# Shaping an antibody interface with the NgoFVII DNA-binding domain

The target is the C-terminal B3-like DNA-binding domain-containing protein of the bacterial type II restriction endonuclease NgoFVII family.

Target sequence (residues written without a prefix): MAELTLLTANGRMHSTGGLNWGSNALNHTRPYDSYIPIHIGFIRANPGLIDRKPPVQRILYFHWDDGTVMEVLFEGDGPDGYPKQIASAHHKDILGKYLRNRLGLPLNRRIEMADLISYGRTTVTIERIDALNYNVDFSV

Starting antibody Fv (heavy chain H: and light chain L:, each numbered sequentially): VH: QVQLQQSGAELMKPGASVKISCKSTGYTFTSDVVEWIKQRPGHGLEWIGEIIPALNETNYNEKFKGKATFTADTSSNTAYMQLSSLTFEDSAVYYCARIPENDWDEDSYYWGQGTSVTVSS VL: DIVMTQSPSSLSASLGGRVTITCKASQDIHKLVGWYQHRPGKGPRLLIHYADALQPGIPSRFSGGGSGRDYSFNISNLEPEDIATYYCLQEALGPTFGGGTKLEIK

A model of the two together, with the target as the first chain:
Amino acid sequence: MAELTLLTANGRMHSTGGLNWGSNALNHTRPYDSYIPIHIGFIRANPGLIDRKPPVQRILYFHWDDGTVMEVLFEGDGPDGYPKQIASAHHKDILGKYLRNRLGLPLNRRIEMADLISYGRTTVTIERIDALNYNVDFSV
Amino acid sequence: QVQLQQSGAELMKPGASVKISCKSTGYTFTSDVVEWIKQRPGHGLEWIGEIIPALNETNYNEKFKGKATFTADTSSNTAYMQLSSLTFEDSAVYYCARIPENDWDEDSYYWGQGTSVTVSS
Amino acid sequence: DIVMTQSPSSLSASLGGRVTITCKASQDIHKLVGWYQHRPGKGPRLLIHYADALQPGIPSRFSGGGSGRDYSFNISNLEPEDIATYYCLQEALGPTFGGGTKLEIK
């Protein structure tokens, strides 16, 4: 089991990425589009938790602590063939709406550091079940 | 290797205003955060605030509200900080910084070289 | 504002030695603290984020730890290039720096 941050590599709230990816329409995003970053430090600290990207993109499954099962993609081109981020498959705002609802926040506003601190965590706990399935815990 | 170029030193009188520029070179100015930091001689560092240039959204340290004003011009890859109603306590070196949001696109932090502002009568 | 009380304000240590710098926050900051190195004539450099996570390319002789309000930063096997002022920075609510620690090596 490992702690996967929702924050930037420097421990900060994203400006126009991560949970606030949809806040910048200039990046051709929809409102609430979100991703969870996969930092190189996380990959290096947790060998075998994240695979290199396969030649054909593959749908993975997040089994959330509340019983929600979400289709996700490990996407983006990181060093050594690793993905850079996790986004919901089909529509990137599925993850964003889900996390905003868990935080108890109105949709369509920027998420601030204070929102995560008030909720009680800035990470998700992730555990690999098998090649396609992960347990993910966002409870406090 | 410097990737943020700040404007030169400024000698200012009390009560005046000064505008410091921070130009990104060799890197396309994007939706990343530009931060501003103050260093007075004999004092530590103070975070002044930040701007998201693509959104023209700002966040100020409460201590600097009314003192500092951030703007940006994305077409010229330049961020600006204006300091108003200058006093001797505004005499400092001011840094702009772009701090990467991820570790997969950037190998290092980018800091400007600093801009010295001296306020004297 | 969250106040970061950094100790000590200055240190003198021998080459190859070990130093410890502490920061105490005025409230729980949930490990949202970074440690910066500021050498004269250069911009600050981030060494550690999230209390204990080394930045890429930073030697393992730098380390950090802590939780809640109490955080520490350690340098072992001190080298001449470690002469600098070190700062903690909390990023939980409106970022604030600690007062800094000036390190000298003798």

All the structures and binding outcomes described here come from computation, and none has been measured.

## The light chain opposite R12 and the M113 helix

The first step is L:E91I, in CDR-L3, where the glutamate lies against the target's loop residue R12 and forms a salt bridge with it. The variant outperforms the starting design in silico and becomes the parent sequence, on which further changes are made.

The isoleucine contacts G11 and R12, while H:E50 also loses its salt bridge to R12. With H:E35 already offering an acid, the arginine may gain more from nonpolar cover than from another charge here.

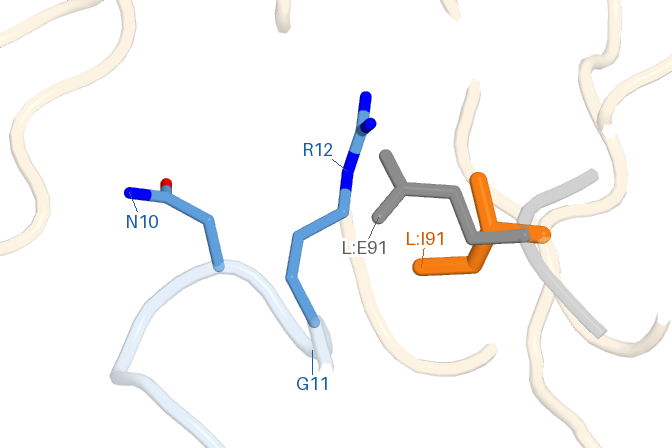
L:E91I beside N10, G11 and R12, with the old side chain gray, the new one orange and target residues blue. Throughout, dashed lines are the polar contacts of just the one model drawn; the discussion ignores those that don't recur across predictions.

Next door, L:A92R replaces an alanine that rests on the helix residue I117. The change is predicted to be severely damaging and is dropped. No reliable bound arrangement emerges, so we can only infer that a long, charged side chain fits poorly beside this hydrophobic surface.

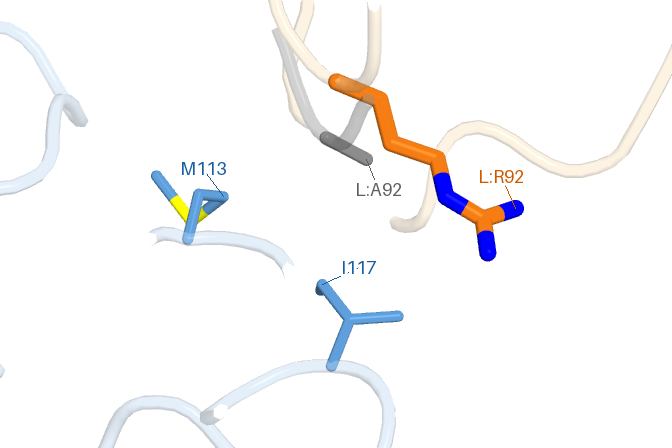
L:A92R shown with M113 and I117.

In CDR-L1, L:L32F enlarges a leucine that touches M113 and I117. The modelled interaction gets weaker, and leucine stays.

Phenylalanine keeps both partners and reaches L7 and T122, but H:Y109 loses N10 and L:I91 loses G11. The ring may win its contacts by nudging the neighboring target loop out of place.

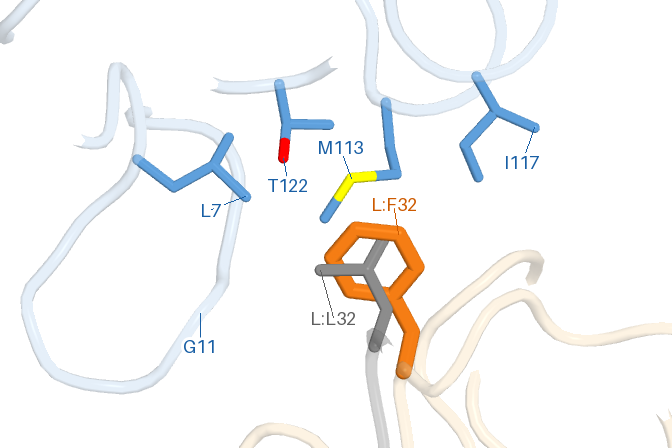
L:L32F among L7, G11, M113, I117 and T122.

The next step combines H:E106P and L:P95E. H:E106, in CDR-H3, forms a salt bridge with R44, whereas L:P95, in CDR-L3, has no lasting target partner. Together the changes are expected to enhance affinity, and both enter the parent sequence.

The new proline makes no consistent contact, but L:E95 pairs with R12. H:L55 gains R110, and G11 now meets L:H49 instead of L:I91. Either the new salt bridge or a stiffer CDR-H3 could help, and this step cannot separate them.

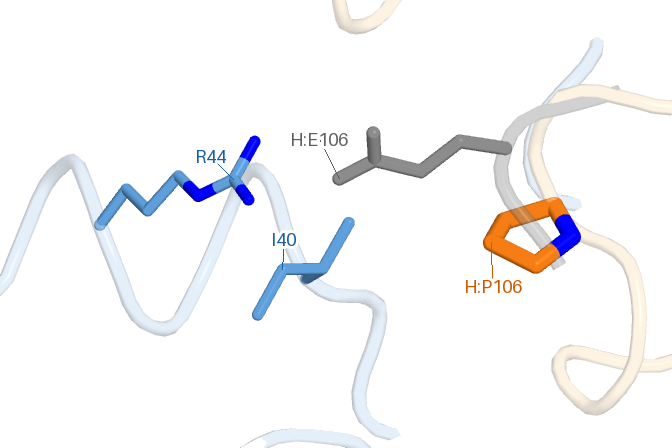
H:E106P shown with I40 and R44.

## Around the R12 loop and its neighbors

L:I91E restores the original glutamate in place of the isoleucine lying against R12. This variant underperforms badly in silico, and isoleucine is retained.

The complex cannot be modelled with confidence. One plausible reason is that, with L:E95 now present, another acid crowds too much negative charge around R12.

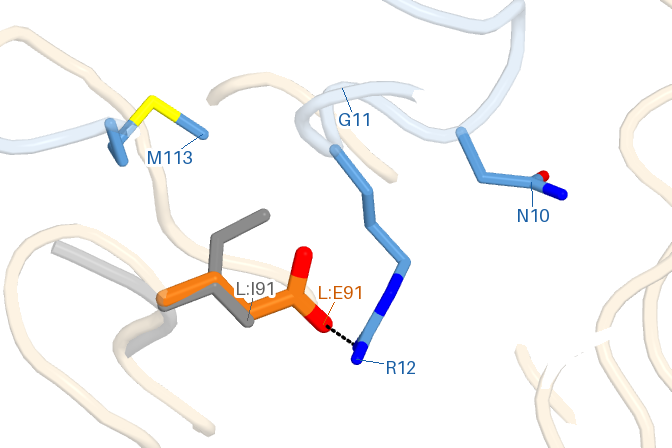
L:I91E near N10, G11, R12 and M113.

H:E101H alters a CDR-H3 glutamate that touches H14 and S15, hydrogen-bonding to the S15 side chain and the backbones of S15 and T16. Predicted affinity falls sharply, so the parent sequence stands. There is no dependable structure to inspect, but histidine's rigid, polar ring may sit awkwardly against this loop.

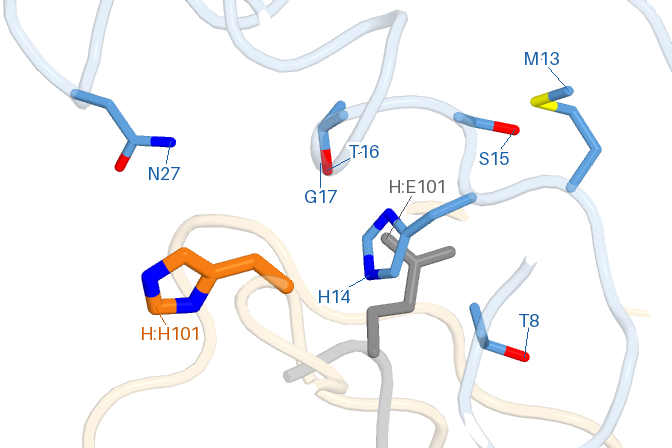
H:E101H with T8, H14, S15, T16 and nearby target residues.

L:E95Y exchanges the acid that pairs with R12 for a tyrosine. The change is expected to reduce affinity and is set aside.

Tyrosine offers R12 a hydrogen bond, while the contacts of H:L55 with R110 and L:H49 with G11 disappear. A neutral hydroxyl is probably a poorer partner for arginine here than a carboxylate.

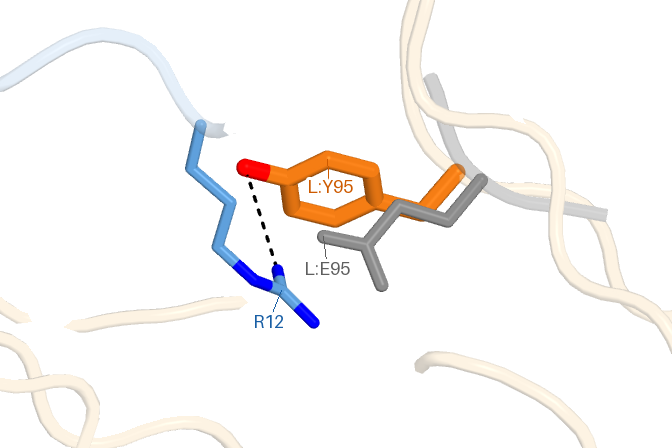
L:E95Y beside R12.

L:A92Y revisits the alanine, which now only grazes M113 and I117. The variant underperforms the parent sequence in silico and is discarded.

Despite its size, tyrosine finds no stable contact with the target. Taken with the arginine result, this suggests that the position suits a small side chain.

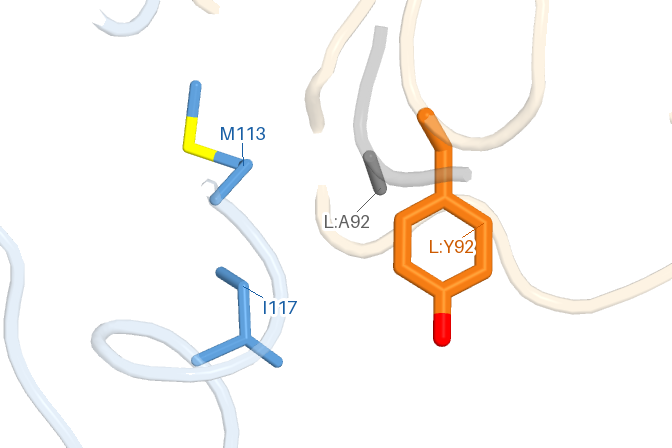
L:A92Y shown with M113 and I117.

## The heavy-chain loops

H:D103W replaces a CDR-H3 aspartate that leans on H39 and hydrogen-bonds to it. The change is predicted to be damaging, so aspartate remains.

Tryptophan spreads across H39, I40, G78, P79 and K84, but the hydrogen bond is gone. The broader contact may fail to repay that loss, or the ring may compete with H:W104 for the same surface.

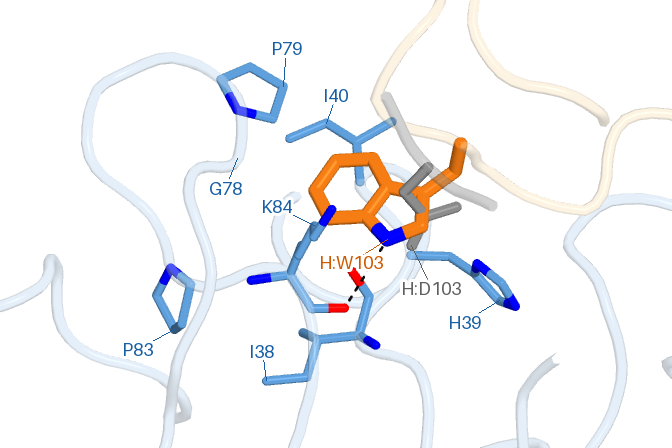
H:D103W among H39, I40, G78, P79 and K84.

H:S31R in CDR-H1 and H:A54V in CDR-H2 come together. The serine lightly brushes T16, and the alanine does the same to T16 and N24. The modelled interaction is essentially unchanged, and neither is kept.

Valine settles against N24 and L26, while arginine only skims T16 and N27. These contacts may be worth little, or the two changes may offset each other.

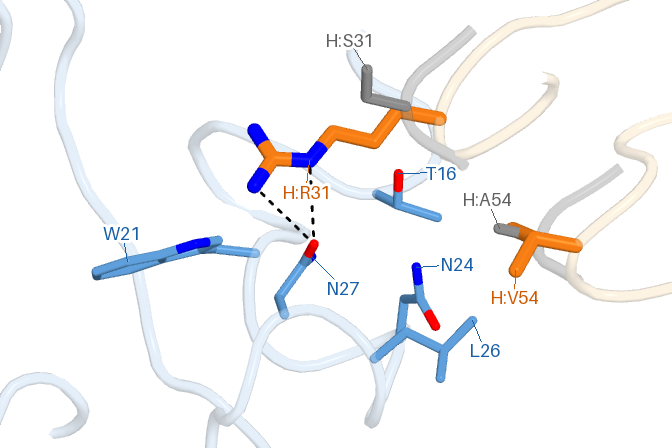
H:A54V and H:S31R with T16, W21, N24, L26 and N27.

H:E101L returns to the glutamate that contacts H14 and hydrogen-bonds to S15 and T16. Leucine is predicted to be advantageous and joins the parent sequence.

It gives up those hydrogen bonds and lies against T8, R12 and H14. H:N102 gains a backbone hydrogen bond with A9, and H:D103 trades its packing against H39 for contact and a hydrogen bond with Y35. Meanwhile L:L32 loses I117 and L:L46 loses N10. A flexible, nonpolar side chain seems to seat CDR-H3 better than either glutamate or histidine.

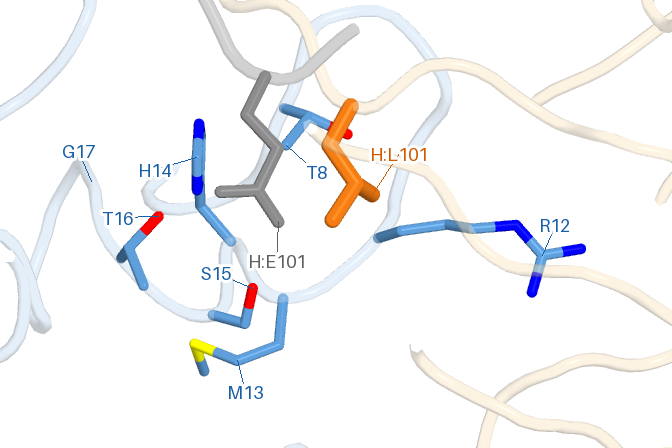
H:E101L with T8 and the target loop from R12 to G17.

H:W104F shrinks a ring that contacts I38, I40, I43, G78, P79 and K84, on a residue whose backbone hydrogen-bonds to that of I40. The change is predicted to be tolerated, without a gain, and is not adopted.

Phenylalanine loses I38 and I43 but preserves the rest, including the backbone bond. In this setting, the smaller ring apparently does most of the same work.

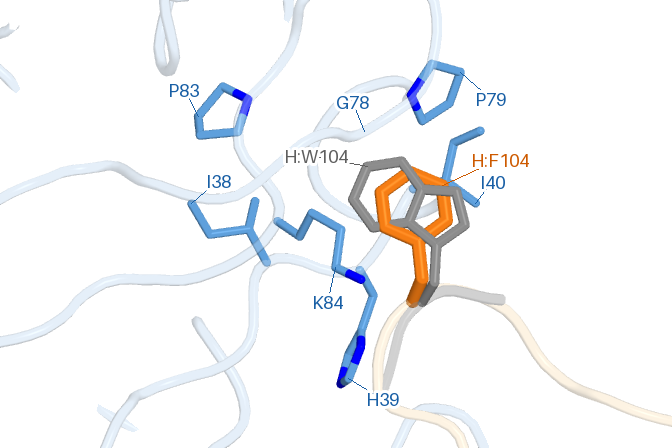
H:W104F among I38, I40, G78, P79 and K84.

## Around A9, I40 and the flanking surfaces

H:D105E lengthens a CDR-H3 aspartate that rests against I40. The modelled interaction gets stronger, and the change is carried forward.

Glutamate makes only glancing contact with A9 and I40, but H:D107 gains a backbone hydrogen bond to N10. Its own contacts do not explain the result, so the benefit may come through the shape of the loop.

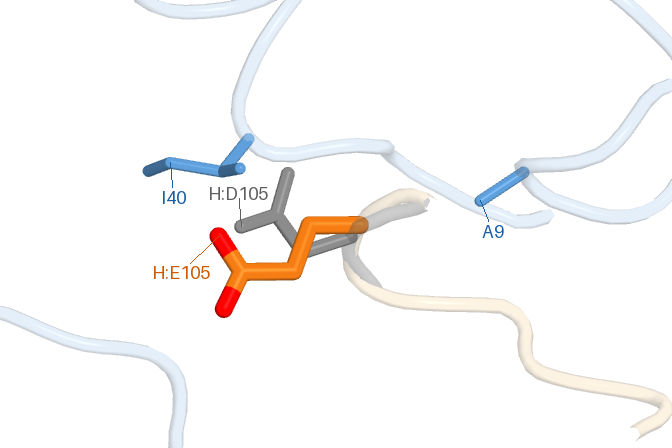
H:D105E beside A9 and I40.

H:E105K then reverses the charge of this residue at the fringe of A9 and I40. It is expected to reduce affinity greatly, and glutamate stays.

Lysine brushes the same residues, yet H:L101 loses T8 and L:L93 loses A114 and I117, although L:L32 regains I117. These distant effects suggest that the whole binder shifts, perhaps because a positive charge is unwelcome on a face bearing R44 and K84.

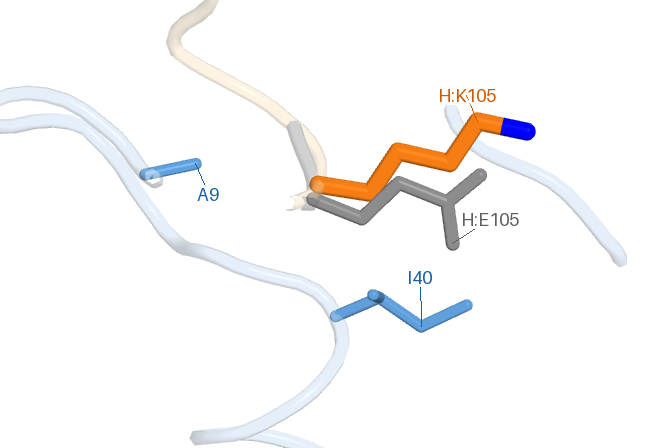
H:E105K beside A9 and I40.

H:N102T changes an asparagine whose backbone hydrogen-bonds to the backbone of A9. The variant performs about the same in silico, leaving the parent sequence as it is. Threonine keeps the bond, as is reasonable for a contact that uses no side-chain atoms.

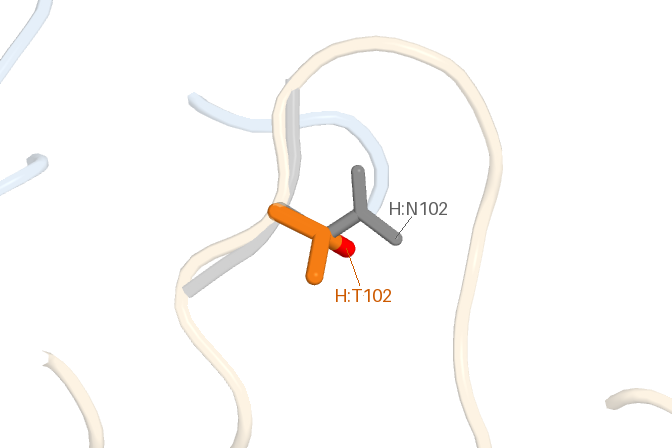
H:N102T, with no target residue near enough to draw.

In CDR-H2, H:E57Q neutralizes a glutamate that forms a salt bridge with R110. Predicted affinity hardly moves, and the change is not taken up.

Glutamine has just a faint contact with R110 and E112. The salt bridge may contribute little, as often happens when water competes for both charges.

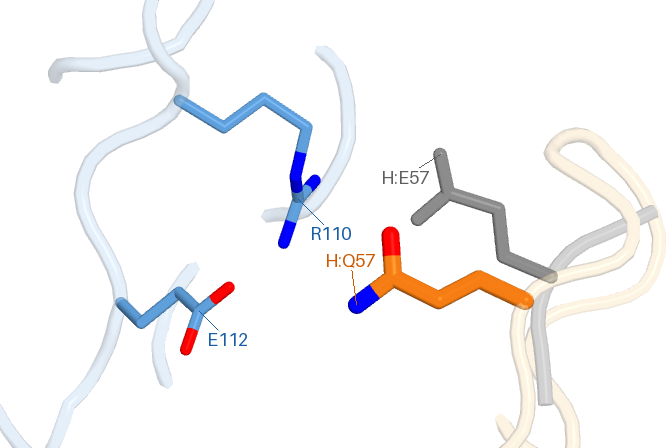
H:E57Q beside R110 and E112.

Another step pairs H:W104F with L:H30R. The tryptophan contacts G78, P79 and K84 and holds its backbone bond to I40, while the CDR-L1 histidine touches I117 and G120. The modelled interaction becomes much weaker, and both changes are rejected.

Phenylalanine now only grazes K84, and arginine retains just G120. H:L101 moves from T8 to S15, where its backbone makes hydrogen bonds, H:N102 loses its bond to A9, and H:D103 loses P37. CDR-H3 thus appears to slip from its site. Because H:W104F alone is tolerated in an earlier parent sequence, the cause could be L:H30R, the combination, or the newer H:E105 background.

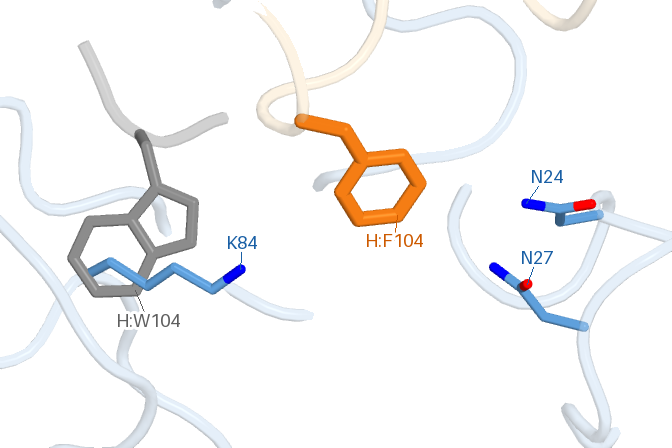
H:W104F with N24, N27 and K84, the old binder overlaid on the new pose.

## What this target wants from a binder

The best design carries H:E101L, H:D105E, H:E106P, L:E91I and L:P95E. It far outperforms the starting design in silico, and its interface is predicted with confidence.

Its sequence is: VH: QVQLQQSGAELMKPGASVKISCKSTGYTFTSDVVEWIKQRPGHGLEWIGEIIPALNETNYNEKFKGKATFTADTSSNTAYMQLSSLTFEDSAVYYCARIPLNDWEPDSYYWGQGTSVTVSS VL: DIVMTQSPSSLSASLGGRVTITCKASQDIHKLVGWYQHRPGKGPRLLIHYADALQPGIPSRFSGGGSGRDYSFNISNLEPEDIATYYCLQIALGETFGGGTKLEIK

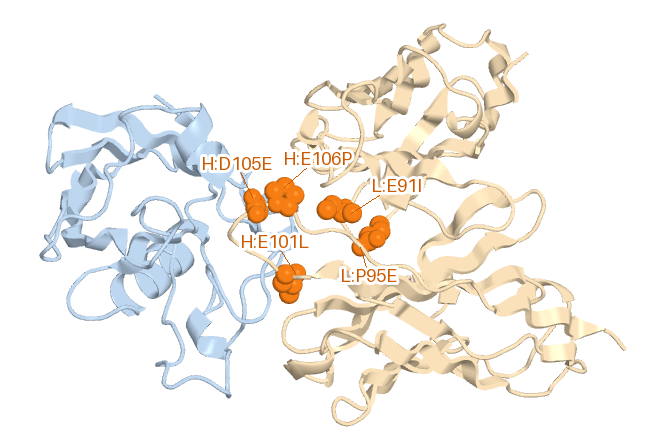
The whole final complex, with the target pale blue, the binder pale orange and side chains that differ from the start as orange spheres.

The predictions favor a mixed setting for R12: acids at H:E35 and L:E95, with aliphatic cover from H:I99, H:L101 and L:I91. In the modelled complex, CDR-H3 is held by backbone bonds from H:N102 to A9 and from H:W104 to I40. This loop does best with a small polar residue at H:D103, an aromatic ring at H:W104 and glutamate at H:E105. Along the M113 to I117 helix, the models prefer the modest hydrophobic side chains of L:L32 and L:A92, with L:H30 and L:L93 completing the contact. The side chains of H:E57 and H:N102 appear more forgiving.

The predictions argue against an acid in place of L:I91, tyrosine in place of L:E95, histidine in place of H:L101, lysine in place of H:E105, and H:W104F combined with L:H30R. They also disfavor extra bulk at L:L32, L:A92 and H:D103, even where the larger residue touches more of the target.